Fitting a nanobody to a helix and a strand edge on a DUF190 protein

An exposed strand edge needs partners for its backbone hydrogen bonds, while a neighbouring helix with both greasy and charged side chains needs covering without cutting its charges off from water. This site on a DUF190 domain-containing protein from Streptomyces posed both problems to a nanobody.

Target sequence: MSWTTVPALRLTVLVADTDRRHHHPLCSEIVRRAHAAGLAGASVFHGVEGFGAGRTVHTTRLVSMADDLPVMVVVVDSAERIHAFLPQLEELDVEGPVTLEPVQEVRFTASGGTTP

Starting nanobody: QVQLQESGGGLVQAGGSLRLSCAASGNISNIVLMGWYRQAPGKERELVASIFLGTELTYADSVKGRFTISRDNAKNTVYLQMNSLKPEDTAVYYCAALKVKALITPLTLTGLKYYWGQGTQVTVSS

Backbone model:
């Protein structure tokens, strides 16, 4: 058993839990499109407190501020697949920050093959 | 508005070469990516090659080692040198530019807007 690393990108999209597109939560629509595009995976993380461009802090600790909570959608895949996917974020009119972070993906090989 | 002008497509025999050009004009501030996509009949548009932030090159696996993307910063022009062409490379090739409203850091983008050229046909005969 051996392992190696392969360069990848971590795509992170920040949206509000109240954002909707085509009658669905925006975070769910991003996941659906990522799945349809054949990306390796997509994960949604619901925040309990945060603020964005509006500078109002939203938090589950206060009932009057428990709306527009931050949601983070994370995808890790090759640079090729992530860049090919970005037009769909533009099509969905994603307004929040989109981050692209270089990472190394660990892969295990049984026969000591060369990874690309 | 960003306008993309493509040139260089055509008919070529397998094993041959073509060089595509794409010049960007108009309001070209905050373009963070330029590159090439292609679409064959009955298939979805796919990324061929791109340059992110002027320095980070990405290639589709199917073209690695045969295609080279480059940029002339002074002319806001990207090129795709296509060598060892195969019939499978037959497609309409589209230039693309990604413009952002703000680039807070090199890793943080907001206000994504894609602009596309009209496309140029590349046909590789066997």
């Amino acid at each position: 058993m051996s392992w190696t690393t392969v360069p990848a990108l971590r795509l992170t999209v920040l949206v509000a839990d109240t954002d909707r597109r085509h009658h669905h939560p925006l975070c769910s629509e991003i996941v659906r499109r990522a799945h349809a595009a054949g990306l390796a995976g997509a994960s949604v993380f619901h925040g309990v407190e945060g603020f964005g461009a509006g500078r109002t802090v939203h938090t589950t600790r206060l009932v009057s501020m428990a709306d527009d909570l931050p949601v983070m959608v994370v995808v890790v895949d090759s640079a090729e697949r992530i860049h090919a996917f970005l037009p769909q974020l533009e099509e969905l009119d994603v307004e929040g920050p989109v981050t692209l972070e270089p990472v190394q993906e660990v892969r295990f090989t049984a026969s000591g093959g060369t990874t690309p | 508005q960003v306008q993309l002008q493509e040139s260089g497509g055509g008919l070529v025999q397998a094993g041959g070469s073509l060089r595509l050009s794409c010049a960007a004009s108009g309001n070209i501030s905050n373009i963070v990516l330029m590159g090439w996509y292609r679409q064959a009949p009955g298939k979805e548009r796919e990324l061929v090659a791109s340059i992110f932030l002027g320095t980070e090159l990405t290639y589709a696996d199917s073209v690695k080692g045969r295609f080279t993307i480059s940029r002339d910063n002074a002319k806001n022009t990207v090129y795709l040198q296509m060598n060892s062409l195969k019939p499978e490379d037959t497609a309409v090739y589209y230039c693309a530019a990604l413009k952002v409203k703000a680039l807070i850091t090199p890793l943080t983008l907001t206000g994504l807007k894609y602009y596309w050229g009209q496309g140029t046909q590349v046909t590789v005969s066997s």

All structures and binding changes here came from computer predictions of each variant's interface, and none was measured. Residues are numbered sequentially along each chain, without an antibody numbering scheme.

In the starting model, the binder's CDR3 loop ran along the target strand from Val98 to Pro102 and also reached the helical stretch from Ala79 to Glu90, as did CDR1, CDR2 and the framework. Each mutant was built from and compared with the reference, the best design so far, which was initially the starting nanobody.

Mutant 1. L98I moved the branch point of a CDR3 leucine that only grazed the target's Leu86. The edit was predicted to be deleterious, and no reliable binding pose emerged. So faint a contact did not explain the loss, although branching closer to the backbone may have disturbed the loop's shape.

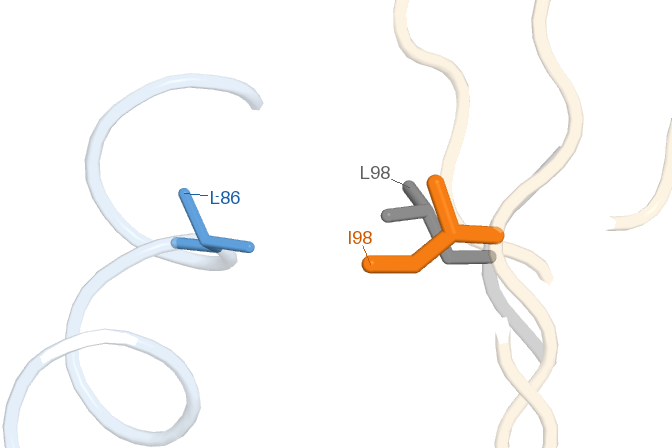
The L98I edit beside target Leu86, with the old side chain in gray, the new one in orange and the target in blue. Only one of the repeated predictions is pictured each time, with dashes for its possible hydrogen bonds; some don't hold up in repeat predictions, and the text doesn't count them.

Mutant 2. L33H and Y114N put polar side chains in place of CDR1's Leu33, which rested on target His83, and CDR3's Tyr114, which covered target Leu86, Pro87 and Glu90. Together they were predicted to be deleterious. The complex could not be modelled with confidence. Losing nonpolar cover over the helix was a plausible cause, but neither edit could be blamed individually.

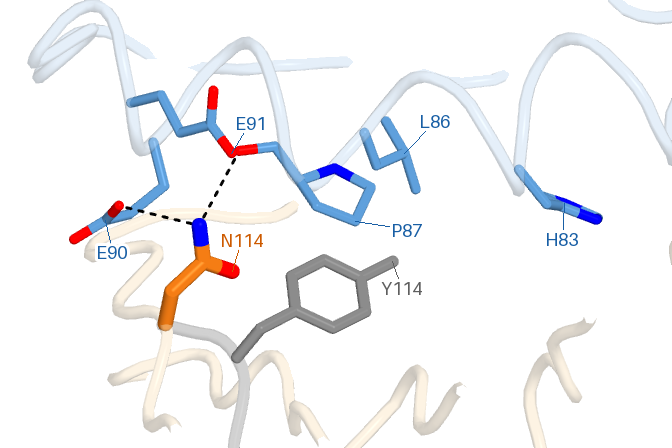
The Y114N edit with target His83, Leu86, Pro87, Glu90 and Glu91.

Mutant 3. L112H changed a CDR3 leucine that lay against the target's Glu90 and Val98. The prediction was deleterious, with the binder's placement left uncertain. A flat, polar imidazole was probably a poor substitute for leucine beside the valine's methyl groups.

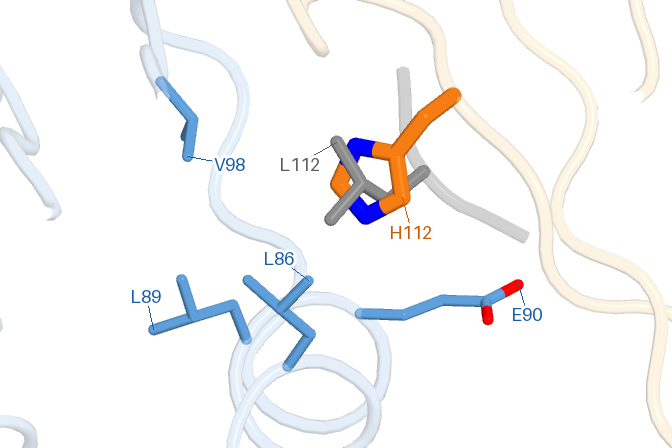
The L112H edit among target Leu86, Leu89, Glu90 and Val98.

Mutant 4. S50Q lengthened a CDR2 serine that scarcely reached target His83, while L112I reshaped the leucine against target Glu90 and Val98. The pair was predicted to be neutral and was not kept. Gln50 lay against His83 and hydrogen-bonded to it, but the binder's Leu33 lost its contact there. Ile112 retained Glu90 and exchanged Val98 for target Leu89, so gains and losses may have cancelled.

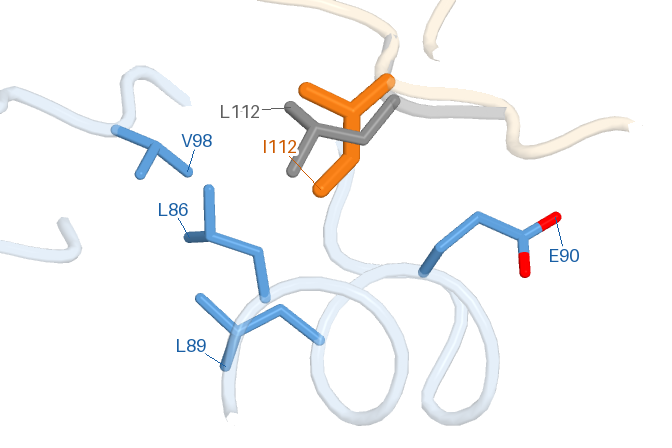
The L112I edit with target Leu86, Leu89, Glu90 and Val98.

Mutant 5. L107F placed an aromatic ring in CDR3, where Leu107 touched target Leu100 and Pro102 and shared a backbone hydrogen bond with Leu100. Its predicted effect was neutral, leaving the reference unchanged. Phe107 reproduced the same contacts, suggesting that there was room for a ring but little to gain from the ring alone.

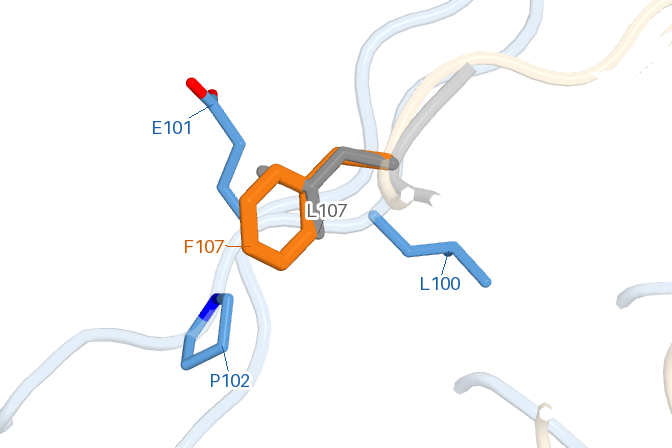
The L107F edit beside target Leu100, Glu101 and Pro102.

Mutant 6. L107F and L112I were combined, replacing the leucine on target Leu100 and Pro102 and the one on target Glu90 and Val98. This mutant was also predicted to be neutral and was set aside. Phe107 kept its contacts and reached target Glu101, while Ile112 again shifted from Val98 to Leu89. Since L107F alone had been neutral, isoleucine seemed an acceptable stand-in at binder position 112.

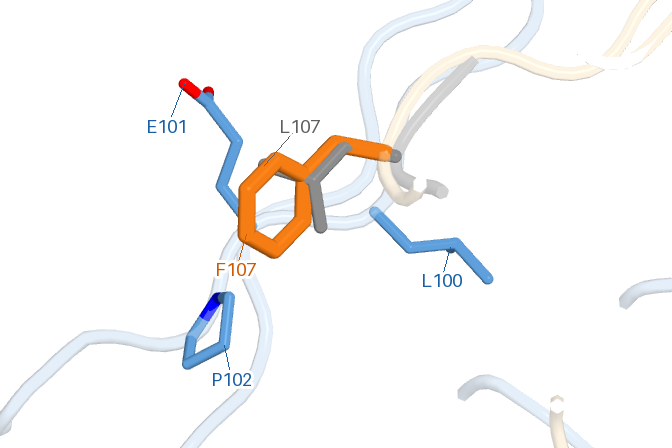
The L107F edit in the double mutant, with target Leu100, Glu101 and Pro102.

Mutant 7. F52W enlarged the CDR2 ring resting on target Leu100, and Y114D put an acid in place of the tyrosine over target Leu86, Pro87 and Glu90. The combination was predicted to be deleterious and gave no trustworthy pose. Asp114 may have been repelled by Glu90, or Trp52 may have been too bulky, but the effects could not be separated.

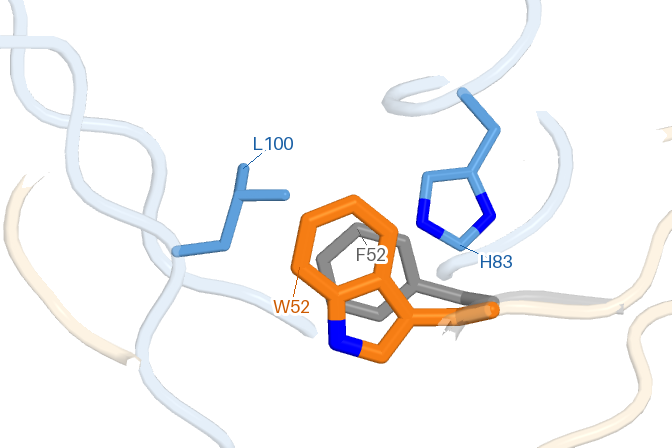
The F52W edit, laid onto the reference's pose, with target His83 and Leu100.

Mutant 8. T108I replaced the CDR3 threonine lying against the target's Thr99 with a larger, nonpolar residue. A deleterious effect was predicted. With no dependable structure, the cause remained unclear, though isoleucine's extra bulk may have hindered the loop's approach to the strand.

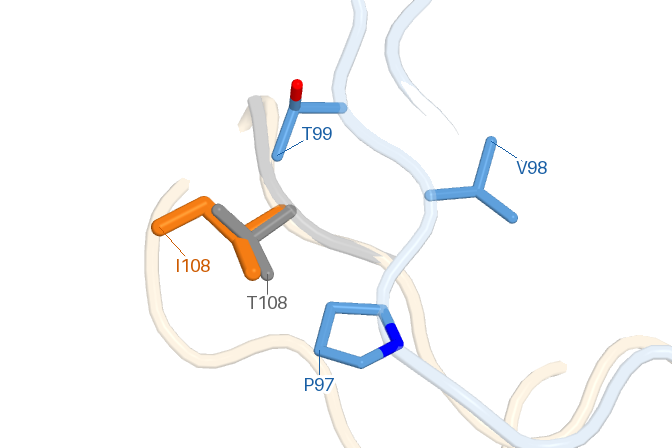
The T108I edit alongside target Pro97, Val98 and Thr99.

Mutant 9. L112S put a small hydroxyl-bearing side chain where the binder's leucine met target Glu90 and Val98. It was predicted to be deleterious, and no convincing arrangement of the complex emerged. Serine was probably too short and polar to fill a space that suited leucine and isoleucine.

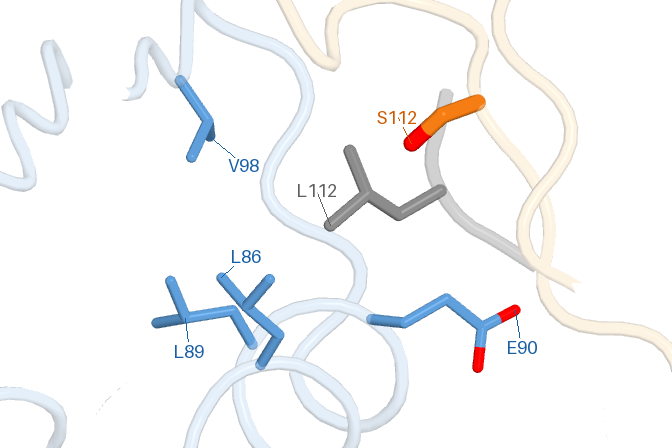
The L112S edit among target Leu86, Leu89, Glu90 and Val98.

Mutant 10. L109S altered a CDR3 residue whose backbone was hydrogen-bonded to that of target Val98. The edit came out as deleterious in the prediction, with the pose unresolved. Serine could offer the same backbone groups, so the leucine side chain may have helped to shield the bond or hold the loop in place.

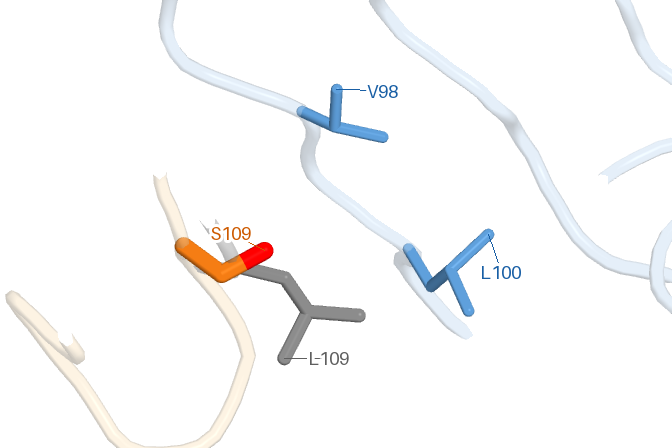
The L109S edit near target Val98 and Leu100.

Mutant 11. L112P introduced proline at the CDR3 position touching target Glu90 and Val98. This too was predicted to be deleterious, and the binder could not be placed reliably. Proline lacks leucine's reach, has no backbone NH and restricts the chain's conformation, any of which could have outweighed its nonpolar character.

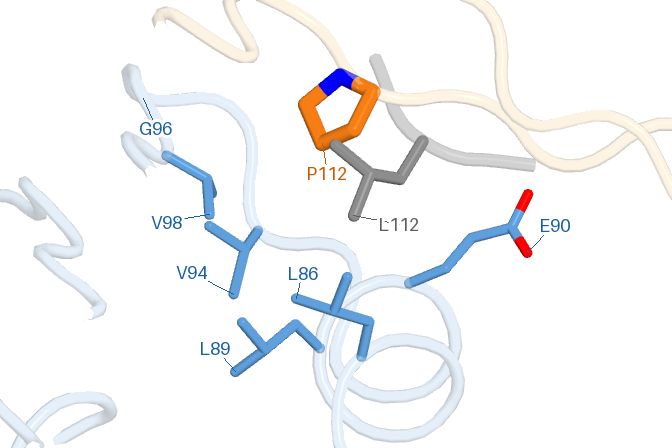
The L112P edit with target Leu86, Leu89, Glu90, Val94, Gly96 and Val98.

Mutant 12. T108V and Y114V put valines in place of the threonine on target Thr99 and the tyrosine on target Leu86, Pro87 and Glu90. The predicted result was neutral, so the starting design remained the reference. Val108 still touched Thr99, Val114 kept Pro87 and Glu90 but lost Leu86, and the binder's Ser50 gained a hydrogen bond to target His83. Valine's close match to threonine in size may explain why it was tolerated where isoleucine was not.

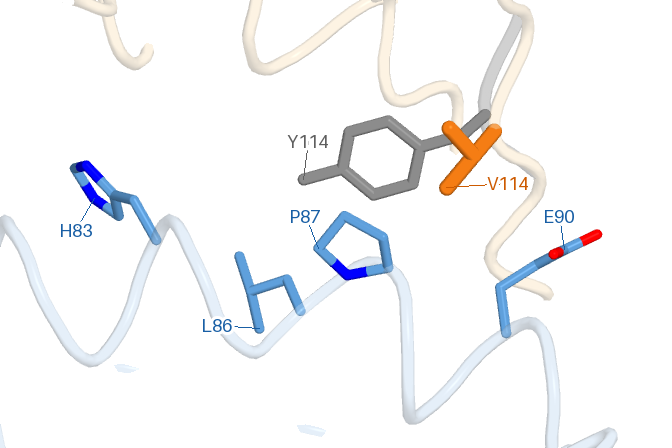
The Y114V edit with target His83, Leu86, Pro87 and Glu90.

Mutant 13. Y114K brought a positive charge to the binder position covering target Leu86, Pro87 and Glu90. Despite the possibility of a salt bridge to Glu90, it was predicted to be deleterious and yielded no reliable pose. Nonpolar contact around Pro87 apparently mattered more here than an opposite charge.

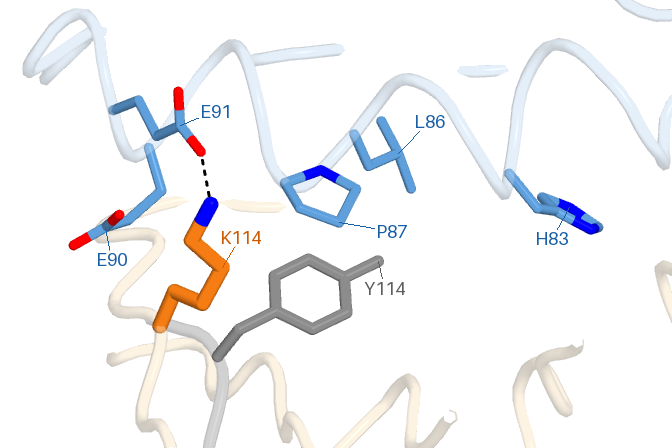
The Y114K edit with target His83, Leu86, Pro87, Glu90 and Glu91.

Mutant 14. T110I and Y114F removed hydroxyl groups from CDR3, where Thr110 touched target Pro97 and Tyr114 covered target Leu86, Pro87 and Glu90. The pair was predicted to be beneficial and became the reference. Both new side chains kept their predecessors' partners, while the binder's Ser50 gained a hydrogen bond to target His83 and its Leu107 reached target Glu101. Less polar side chains may have been easier to bury against the prolines, though neither edit was tested alone.

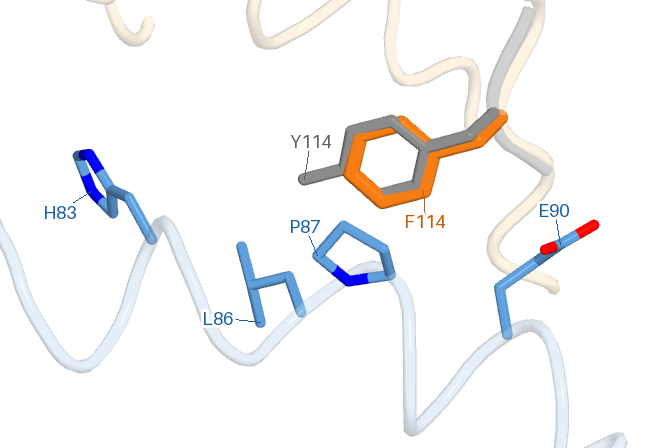
The Y114F edit with target His83, Leu86, Pro87 and Glu90.

Mutant 15. L107Y replaced the leucine that now spanned target Leu100, Glu101 and Pro102. Predicted to be beneficial, it was carried forward with T110I and Y114F. Tyr107 preserved the backbone hydrogen bond to Leu100 and lay against Leu100 and Pro102, but missed Glu101 in this model. These contacts did not explain the gain. Phenylalanine's neutral result hinted at a role for the hydroxyl, although that edit had been made in an earlier reference.

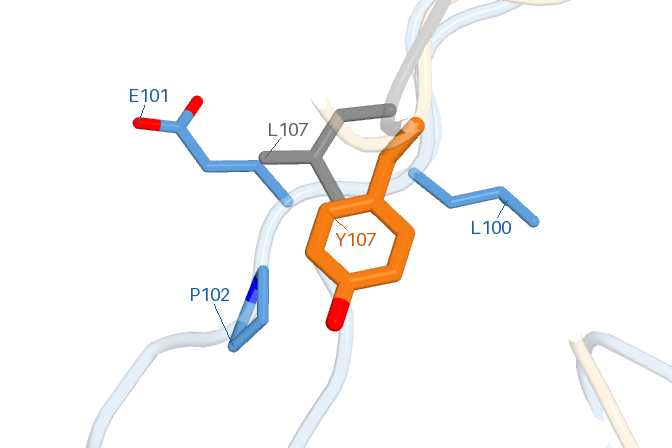
The L107Y edit beside target Leu100, Glu101 and Pro102.

Mutant 16. F52Y added a hydroxyl to the CDR2 ring resting on target Leu100. The prediction was beneficial, and the edit joined the reference. Tyr52 stayed on Leu100, which the binder's Leu109 now touched as well. The small addition may have helped CDR2 and CDR3 settle around that leucine, since the hydroxyl showed no hydrogen bond to the target.

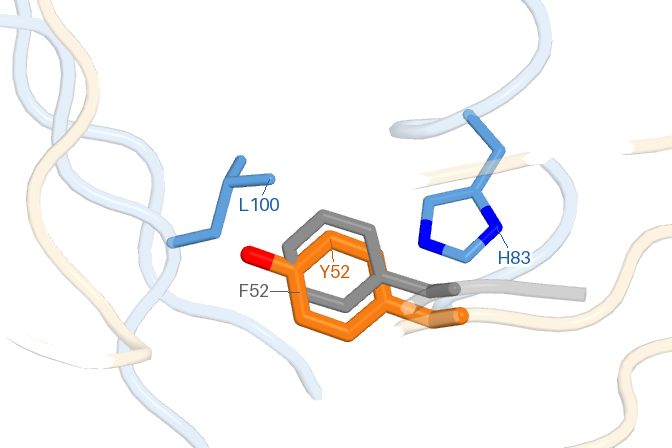
The F52Y edit near target His83 and Leu100.

Mutant 17. Y107G removed a side chain that, in the current reference, touched target Leu100, Glu101 and Pro102, while I110R put a charge in place of the isoleucine on target Pro97. The edits were predicted to be deleterious and were dropped. Gly107 kept only the backbone hydrogen bond to Leu100, Arg110 still met Pro97, and the binder's Tyr52 picked up target His83. Lost packing, a looser loop or the new charge could each have contributed.

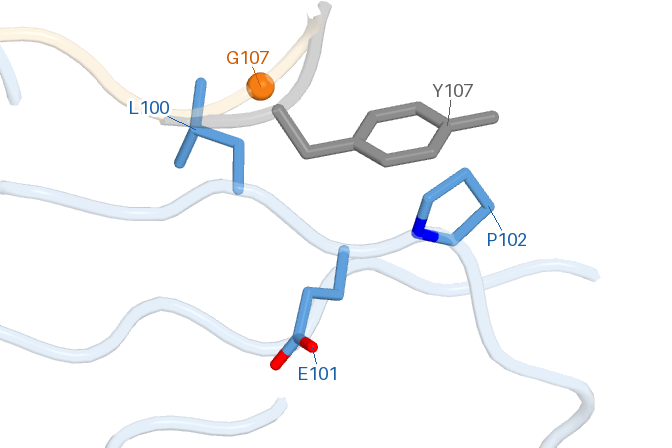
The Y107G edit beside target Leu100, Glu101 and Pro102.

The best design was mutant 16, carrying F52Y, L107Y, T110I and Y114F. Its predicted binding was far better than that of the starting nanobody, and its interface was modelled with moderate confidence.

Final sequence: QVQLQESGGGLVQAGGSLRLSCAASGNISNIVLMGWYRQAPGKERELVASIYLGTELTYADSVKGRFTISRDNAKNTVYLQMNSLKPEDTAVYYCAALKVKALITPYTLIGLKFYWGQGTQVTVSS

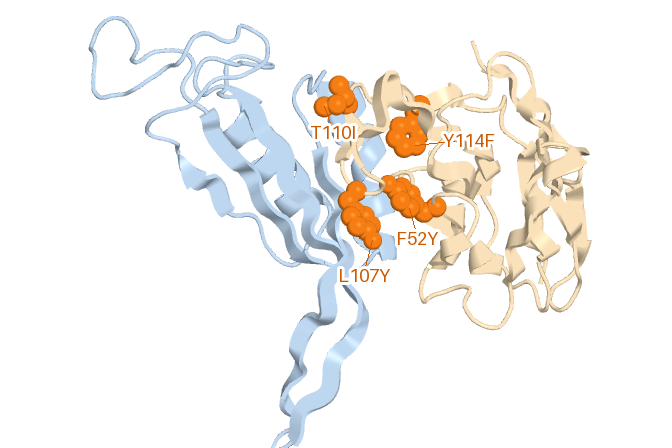
The final complex, with the target in pale blue, the binder in pale orange and the side chains that differ from the start as orange spheres.

Along the target's strand, the predictions favored backbone pairing supported by side-chain packing. Binder positions 107 and 109 hydrogen-bonded to target Leu100 and Val98, respectively. The preferred binder side chains were tyrosine at 52 and 107, leucine at 109 and something threonine-sized at 108. Isoleucine at 110, over target Pro97, was favored jointly with phenylalanine at 114.

Toward the helix, the predictions favored nonpolar cover, with leucine or isoleucine at binder position 112 and an uncharged, largely hydrophobic side chain at 114. The binder's Leu33, Tyr37, Leu47 and Ser50 surrounded target His83, and its Trp116 rested on target Pro87. Charge pairing seemed less important: the starting salt bridge from binder Lys113 to target Glu90 was absent from the final model, and binder Asp61 remained near the like-charged target Glu80, though neither binder position was edited.

The predictions argued against histidine, serine or proline at binder position 112, serine at 109, lysine at 114, and isoleucine at 98 or 108. His33, Trp52, Gly107, Arg110, Asn114 and Asp114 appeared only in deleterious pairs, so the case against each was weaker. Overall, the models favored a binder that paired with the strand edge and covered the nearby leucines and prolines with well-fitting aliphatic and aromatic side chains.